# Fitting a nanobody to a greasy patch with an acidic edge

A surface that puts hydrophobic side chains beside a run of carboxylates poses two problems at once. A binder has to cover the greasy part closely, while offering polar partners to any charged groups it takes out of water. The target here, a bacterial Large polyvalent protein associated domain-containing protein, presents such a site. All structures and binding outcomes below come from computation, and none has been measured.

Target sequence, possibly one domain of the protein: MKYTLKVIEPTPWSFTIEFDEDKAKHNGYDIQTLYDYTDRNVSRYGCVRIAQGTWKAADGKEVESQCLALSLLSRAGWVMRNIKSMTAFEDDCDEQVDYLDVLRRNNPERLYA

Starting nanobody: EVQLVESGGGLVQPGGSLRLSCAASGFILILSIMSWVRQAPGKGLEWIGRIYSLGTTKYNPSLQSLVTISRDNSKNTLYLQMNSLRAEDTATYYCARQRSSHSPFDYWGQGTTVTVSS

Modelled complex:
């Protein structure tokens, strides 16, 4: 199954977090708070929110900031317990990266059922 | 100091396989985009492929079926697996770092030479 693109146009060096509303409710989390707290955490790397659930990597440090942001989020239980999808575009938007698949291959211990 | 050191080159028969290594120091490999590039004797540079920080790979379409780029992040080492080698694959192979797929390479290794001959 191919990735479903969000409403926003594919953007070089962007990444998108989609939280599962049912999981968030079951786990006692407010979904808007999850998005806002994600923003607080990735902004430390210079990532800028460009739409709900989508951030653009820091200008001039795109590779670094995108990688560090996704690594940080993938280690956070409050993210991963509530996650539906984590995707990214790299510099030419030809190929959307499924970061959950990256984790299944390399760090499956970070995934929840 | 950034340093890239290629190894694993040598003589191989047509149809054979070879894995090249690129040991990186002075930076964290997974926070960079890395490419393999080759130069056959008397020819220009030919881009083989790249691996992005998140692990996605892209290849020169003419080489895609013959090569695989991988890395071992715990060893800060990049690899190029080459299969079904032909005489035209004789070249010096370099690993190189770049900030984006459209940026110049900012660091290169010395290269490792592969000779495909009977």
């Amino acid at each position: 199954m191919k990735y479903t693109l969000k409403v926003i146009e594919p953007t070089p060096w962007s990444f998108t977090i989609e939280f599962d509303e049912d999981k968030a409710k079951h786990n006692g989390y407010d979904i808007q708070t999850l998005y806002d707290y994600t923003d607080r955490n990735v902004s430390r790397y210079g990532c800028v929110r460009i739409a709900q659930g989508t951030w653009k990597a820091a200008d001039g440090k795109e590779v670094e900031s995108q990688c560090l942001a996704l690594s940080l989020l993938s280690r956070a239980g409050w993210v991963m317990r509530n996650i539906k999808s984590m995707t990214a575009f790299e510099d030419d938007c030809d190929e959307q990266v499924d970061y959950l698949d990256v984790l299944r291959r390399n760090n499956p211990e970070r995934l929840y059922a | 100091e950034v340093q890239l050191v290629e190894s694993g080159g040598g003589l191989v028969q047509p149809g054979g396989s070879l894995r090249l290594s690129c040991a990186a120091s002075g930076f964290i490999l997974i926070l960079s985009i890395m490419s393999w590039v080759r130069q056959a004797p008397g020819k220009g540079l030919e881009w083989i492929g790249r691996i992005y920080s998140l692990g996605t790979t892209k290849y020169n379409p003419s080489l895609q079926s013959l090569v695989t780029i991988s890395r071992d992040n715990s060893k800060n080492t990049l690899y190029l697996q080459m299969n079904s080698l032909r005489a035209e694959d004789t070249a010096t192979y370099y690993c190189a770092r770049q900030r984006s797929s459209h940026s110049p390479f900012d660091y290169w290794g010395q290269g490792t030479t592969v000779t495909v001959s009977s």

In the starting model, binder Leu31 in CDR1 rests against the helical target residues Glu64, Cys67 and Leu68. Binder Leu54 in CDR2 sits among target Gln66, Cys67, Leu70, Val97 and Tyr99. The target's acidic loop, which includes Glu90, Asp91 and Asp92, meets binder Tyr52, Thr56, Lys58 and Ser101. Each variant is built on the best design so far, called the current lead, and compared with it.

## 1. I30M, S100L and H102K

With I30M, S100L and H102K, predicted affinity is higher than that of the starting design. In CDR1, Met30 lies against target Cys67, which isoleucine only grazed. In CDR3, Leu100 reaches target Trp13, whereas serine merely brushed target Asp91. Lys102 has no lasting partner, and the histidine it replaces had little contact. The added nonpolar packing probably explains the gain, and all three substitutions carry forward.

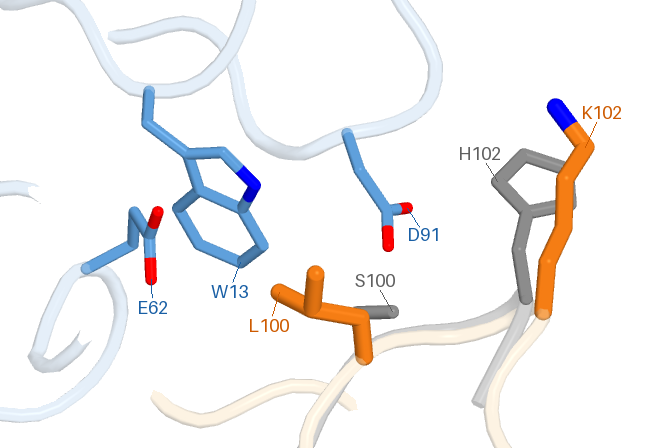
S100L and H102K are shown with old side chains in gray, new ones in orange, and target Trp13, Glu62 and Asp91 in blue. Throughout, dashed lines are the polar contacts of just the one model drawn; the text follows the consensus of the predictions, so the two can differ.

## 2. L31A, Y52R, L54H and T56R

The variant carrying L31A, Y52R, L54H and T56R is expected to be a much weaker binder. It cannot be placed reliably on the target, so any explanation rests on the lead's contacts. Alanine would shorten the side chain covering target Cys67 and Leu68, and histidine would bring a polar ring toward target Leu70 and Val97. The arginines suit the acidic loop in charge, but they replace two residues already hydrogen bonded to it.

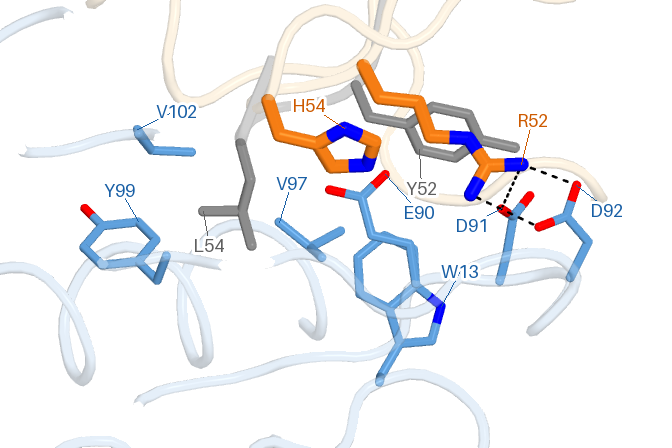
L54H and Y52R appear with target Trp13, Glu90, Asp91, Val97 and Tyr99.

## 3. L31Y and R99L

Together, L31Y and R99L are predicted to be harmful. In the lead, binder Leu31 touches target Cys67 and Leu68, and Arg99 in CDR3 forms a salt bridge with target Glu62. Leucine cannot keep that charge pair, and tyrosine brings a hydroxyl to a largely nonpolar contact. Either could be costly, and the variant's pose is too uncertain to tell them apart.

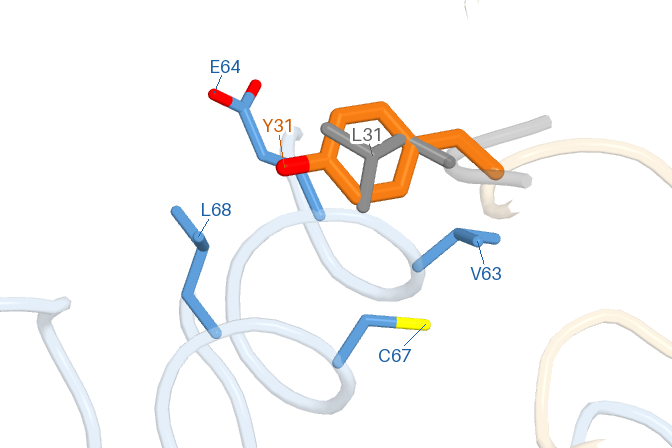
L31Y is drawn beside target Val63, Glu64, Cys67 and Leu68.

## 4. S53M, L54F and L100S

Predicted affinity is far lower after S53M, L54F and L100S, and no dependable complex emerges. Returning binder position 100 to serine presumably gives up the packing on target Trp13. In CDR2, two neighbours grow at once: Ser53, which only skims the target, and Leu54, which is already well surrounded. Crowding there is plausible.

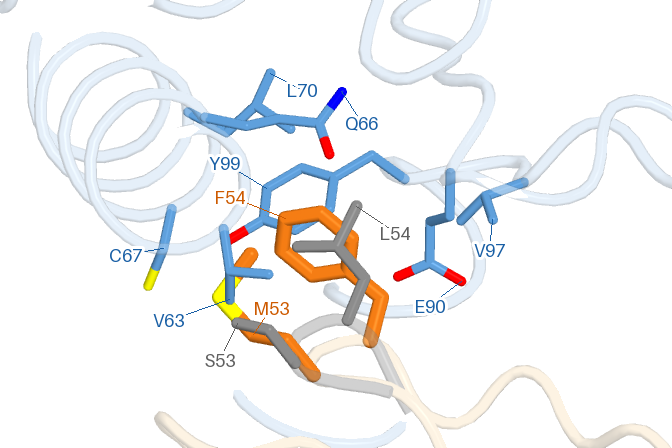
L54F and S53M are shown among target Val63, Cys67, Leu70, Glu90 and Tyr99.

## 5. L54I, T56I and S101R

Combining L54I, T56I and S101R is predicted to be very harmful. In the lead, binder Thr56 hydrogen bonds to target Glu90, and binder Ser101 holds target Asp91 through both backbone and side chain. An isoleucine side chain at 56 cannot make the first bond, while at 54 it moves the branch closer to the backbone. Without a trustworthy pose, lost polar bonding and altered shape remain only likely causes.

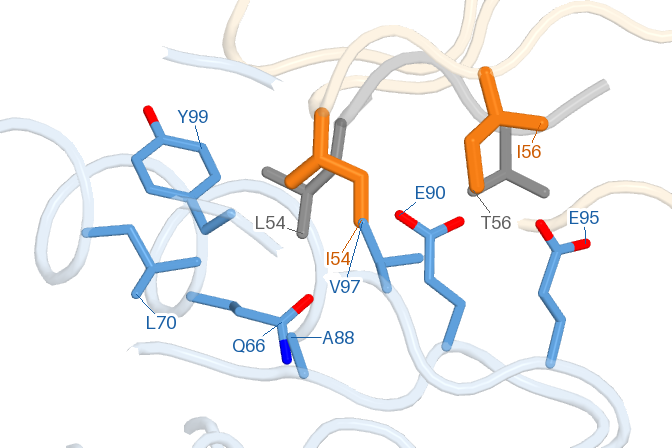
L54I and T56I appear with target Leu70, Glu90, Val97 and Tyr99.

## 6. I28P, L29I, M30R and Y52D

A much weaker binder is expected from I28P, L29I, M30R and Y52D, and its placement is unresolved. Binder positions 28 and 29 have no stable target contact in the lead, though proline could reshape CDR1. Arginine replaces the methionine lying on target Cys67. Aspartate at 52 removes a ring that touches target Trp13, Glu90 and Asp91, and its charge may be repelled by the acidic loop.

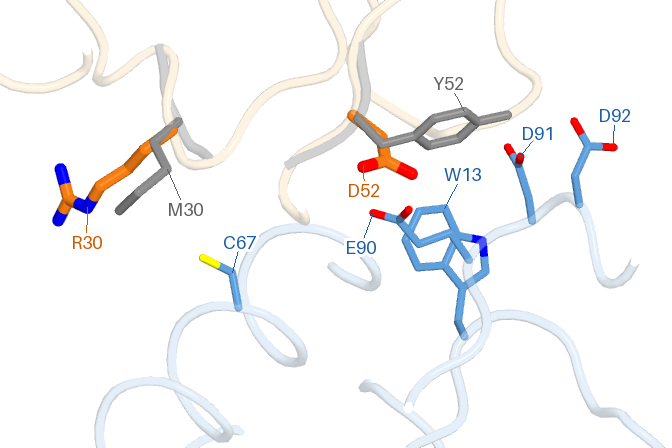
Y52D and M30R, laid onto the lead's pose, are shown with target Trp13, Cys67, Glu90 and Asp91.

## 7. S32R, S53D and S101T

S32R, S53D and S101T lower predicted affinity sharply, leaving no convincing pose. Binder Ser32 lies at the fringe of target Val63, and Ser53 is close to target Glu90. Light contact does not guarantee spare room: arginine may be too large, and aspartate would face a like charge. Threonine keeps a hydroxyl at 101, but its methyl could disturb the bonds to target Asp91.

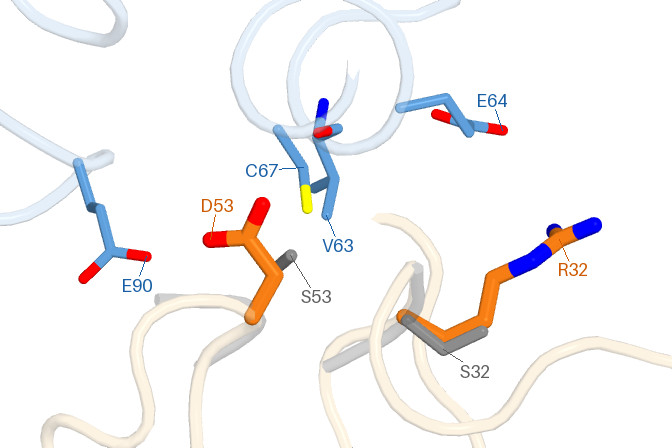
S53D and S32R are overlaid on the lead's pose near target Val63, Glu64, Cys67 and Glu90.

## 8. L29I, L31F, Y52T and T56S

The variant carrying L29I, L31F, Y52T and T56S is expected to be a much stronger binder. Binder Phe31 covers target Glu64 as well as Cys67 and Leu68, while position 29 stays out of the interface. Binder Thr52 gives up tyrosine's contacts with target Trp13, Asp91 and Asp92 and hydrogen bonds to Glu90. Position 56 trades its own bond to Glu90 for packing on target Val97.

The changes spread. Binder Arg50 gains a salt bridge to target Glu95, Ser53 bonds to target Glu90, and Leu54 reaches target Gln66. Meanwhile binder Ile33 leaves target Trp13 and Val63, and Lys58 loses its bridge to target Asp92. Smaller side chains may let CDR2 settle more favorably, although no single substitution can take the credit. All four enter the current lead.

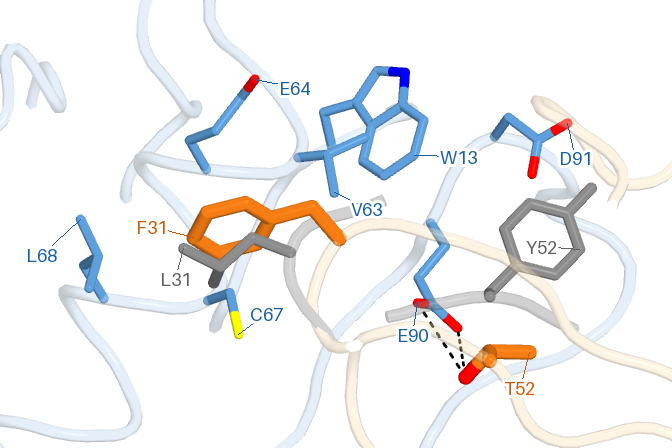
L31F and Y52T are drawn with target Trp13, Glu64, Cys67, Leu68 and Glu90.

## 9. R50F, L54D and K102Y

With R50F, L54D and K102Y, predicted affinity is much lower. The binding geometry is uncertain, but phenylalanine cannot replace the salt bridge from binder Arg50 to target Glu95. Aspartate at 54 would put a charge among hydrophobic groups and next to target Glu90, probably a double penalty. Binder Lys102 has little contact to lose.

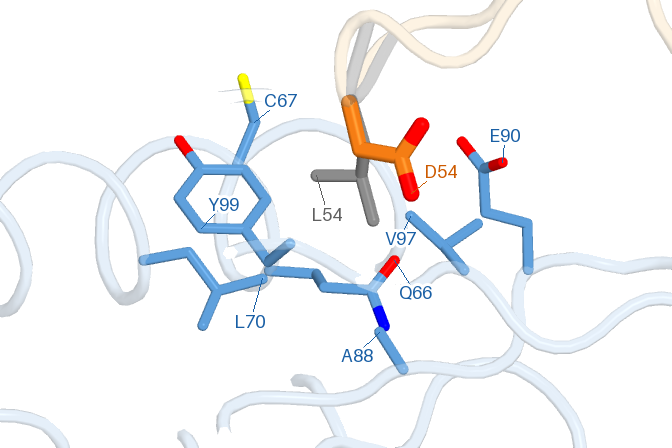
L54D is laid onto the lead's pose among target Cys67, Leu70, Glu90, Val97 and Tyr99.

## 10. S56P and L100Q

The pair S56P and L100Q is predicted to be harmful. Proline keeps serine's contact with target Val97. Glutamine, however, loses leucine's packing on target Trp13 and hardly reaches Asp91. Packing also lapses between binder Met30 and target Cys67, and between binder Thr52 and target Glu90. Uncovering the tryptophan is a likely cost, though proline may also strain CDR2.

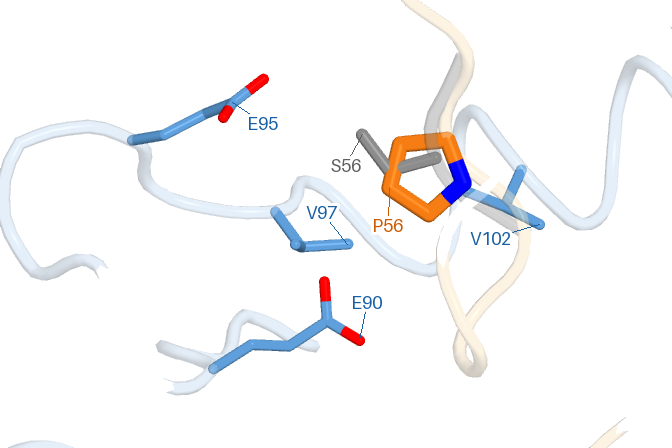
S56P appears beside target Glu90, Glu95, Val97 and Val102.

## 11. M30R, T52S, S56T and L100T

M30R, T52S, S56T and L100T are expected to make a far weaker binder. Binder Arg30 still touches target Cys67 and adds a hydrogen bond to Ser71, but sits near the positive charge of target Arg75. Binder Ser52 keeps the bond to target Glu90 without threonine's packing, Thr56 scarcely meets target Val97, and Thr100 no longer covers target Trp13.

The links from binder Arg50 to target Glu95 and from binder Ser53 to target Glu90 also disappear. Several small losses seem to outweigh the new hydrogen bond.

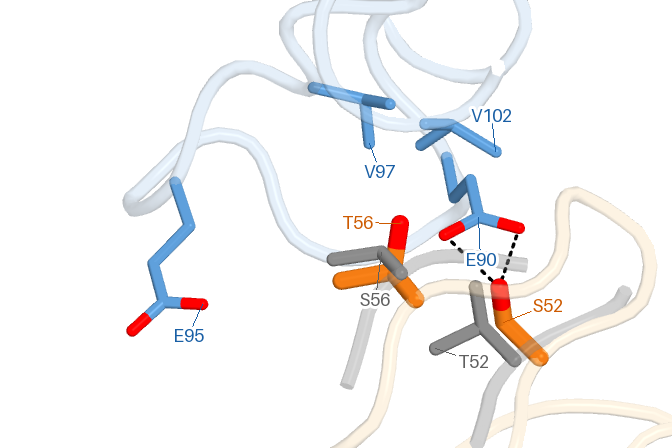
S56T and T52S are shown with target Glu90, Glu95, Val97 and Val102.

## 12. M30V, F31V, R50Y and L54D

Predicted affinity falls steeply with M30V, F31V, R50Y and L54D, and the model finds no reliable arrangement. The short valines would probably cover less of the target helix around Cys67 than methionine and phenylalanine do. As in variant 9, the charge that pairs with target Glu95 is removed and a carboxylate replaces binder Leu54.

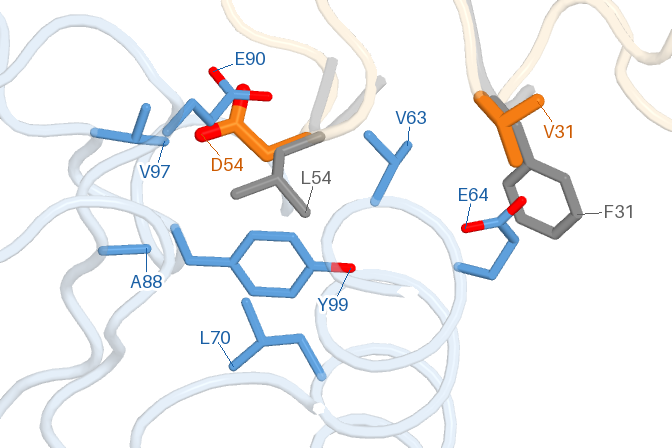
L54D and F31V are superimposed on the lead's pose with target Val63, Glu64, Leu70, Glu90 and Tyr99.

## 13. F31Y, L54I, G55N and S101R

A weaker binder is expected from F31Y, L54I, G55N and S101R. Binder Tyr31 loses target Leu68, Ile54 loses target Gln66, and Ser53 no longer bonds to target Glu90. Asn55 stays as peripheral as the glycine it replaces.

CDR3 gains contacts: Arg101 keeps the backbone bond to target Asp91 and forms salt bridges with Asp91 and Asp92, while binder Lys102 pairs with target Asp92 and Asp94. Charges must shed water to pair, which may be why these bridges fail to offset the losses.

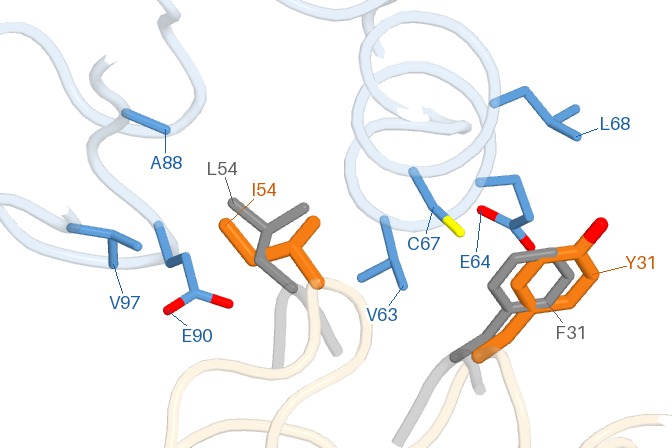
L54I and F31Y are drawn with target Glu64, Cys67, Leu68, Glu90 and Val97.

## 14. F31I and L54V

F31I with L54V is predicted to be strongly harmful. In the lead, these two binder positions cover the target helix from Glu64 to Leu70 and reach Val97 and Tyr99. Both replacements are hydrophobic, but they are smaller and branch next to the backbone. No firm pose is available, yet the result suggests that reach and shape matter as well as greasiness.

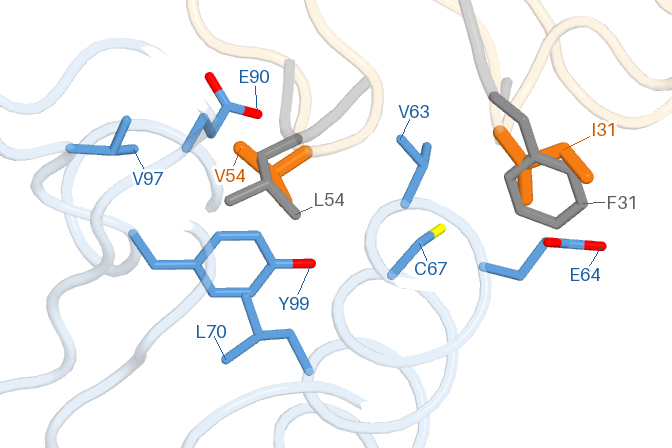
L54V and F31I appear among target Glu64, Cys67, Leu70, Val97 and Tyr99.

## 15. R50I, L54N and S101Y

After R50I, L54N and S101Y, predicted affinity is far lower, and the variant has no well-defined position on the target. It removes the charge facing target Glu95 and the small hydroxyl side chain bonded to target Asp91. Asparagine is close to leucine in size, but its amide is probably a poor match for target Leu70 and Val97.

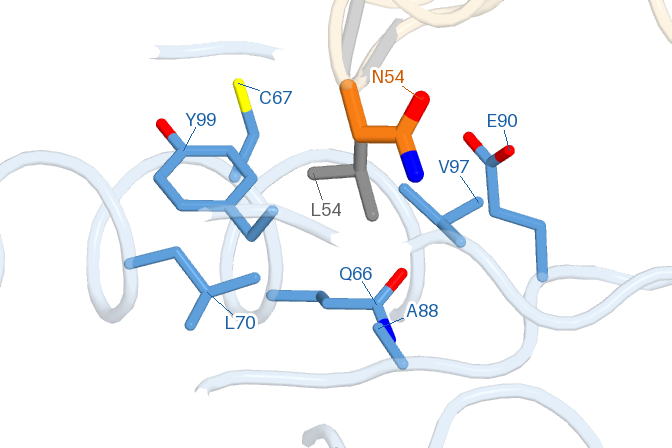
L54N is shown with target Gln66, Cys67, Leu70, Val97 and Tyr99.

## 16. T57E and Q98R

Together, T57E and Q98R are predicted to be helpful. In CDR2, Glu57 forms a salt bridge with target Arg105, which threonine only brushed. Binder position 98 has no persistent target contact before or after. The new charge pair is the likelier cause, though an indirect effect of Arg98 is possible. Both substitutions are kept.

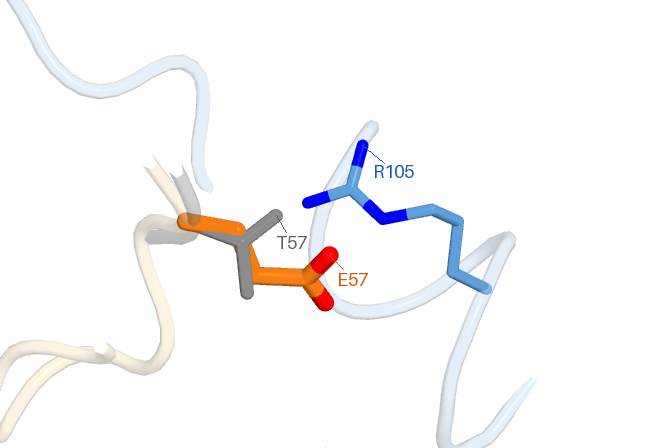
T57E is drawn with target Arg105.

## What this target wants from a binder

Variant 16 is the best design overall, and its predicted affinity is far higher than that of the start. It combines L29I, I30M, L31F, Y52T, T56S, T57E, Q98R, S100L and H102K, and its interface is modelled with confidence.

Final nanobody: EVQLVESGGGLVQPGGSLRLSCAASGFIIMFSIMSWVRQAPGKGLEWIGRITSLGSEKYNPSLQSLVTISRDNSKNTLYLQMNSLRAEDTATYYCARRRLSKSPFDYWGQGTTVTVSS

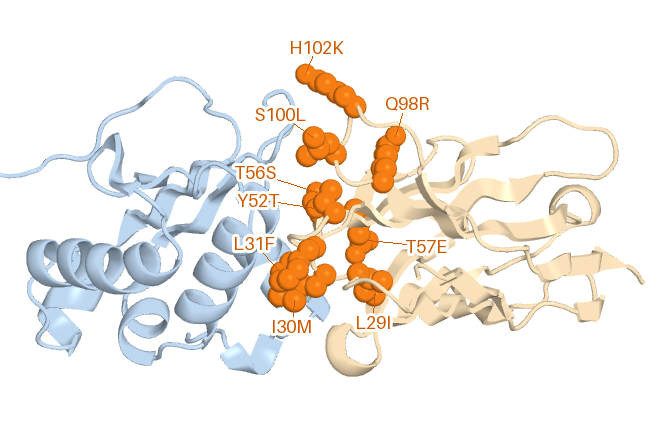
The whole final complex is shown with the target in pale blue, the binder in pale orange and the side chains that differ from the start as orange spheres.

Because the substitutions come in groups, preferences at single positions are inferences. The predictions favor well-shaped hydrophobic side chains on the binder: Met30 and Phe31 on the target helix around Cys67, Leu54 against target Leu70 and Tyr99, and Leu100 on target Trp13. Every variant that replaces Leu54 has lower predicted affinity, even with isoleucine or valine.

Along the acidic loop, the predictions favor small hydroxyl side chains, with binder Thr52 and Ser53 bonding to target Glu90, Ser101 bonding to target Asp91, and Ser56 resting on target Val97. Charges fit where they have a specific partner, as binder Arg50 and Lys58 do in target Glu95, and binder Glu57 does in target Arg105.

The predictions disfavor shrinking binder position 31 or giving it a tyrosine, making 54 or 100 polar, placing acids at 52 to 54, and removing Arg50. Extra positive charge also appears to be a poor trade when it comes with a looser hydrophobic fit.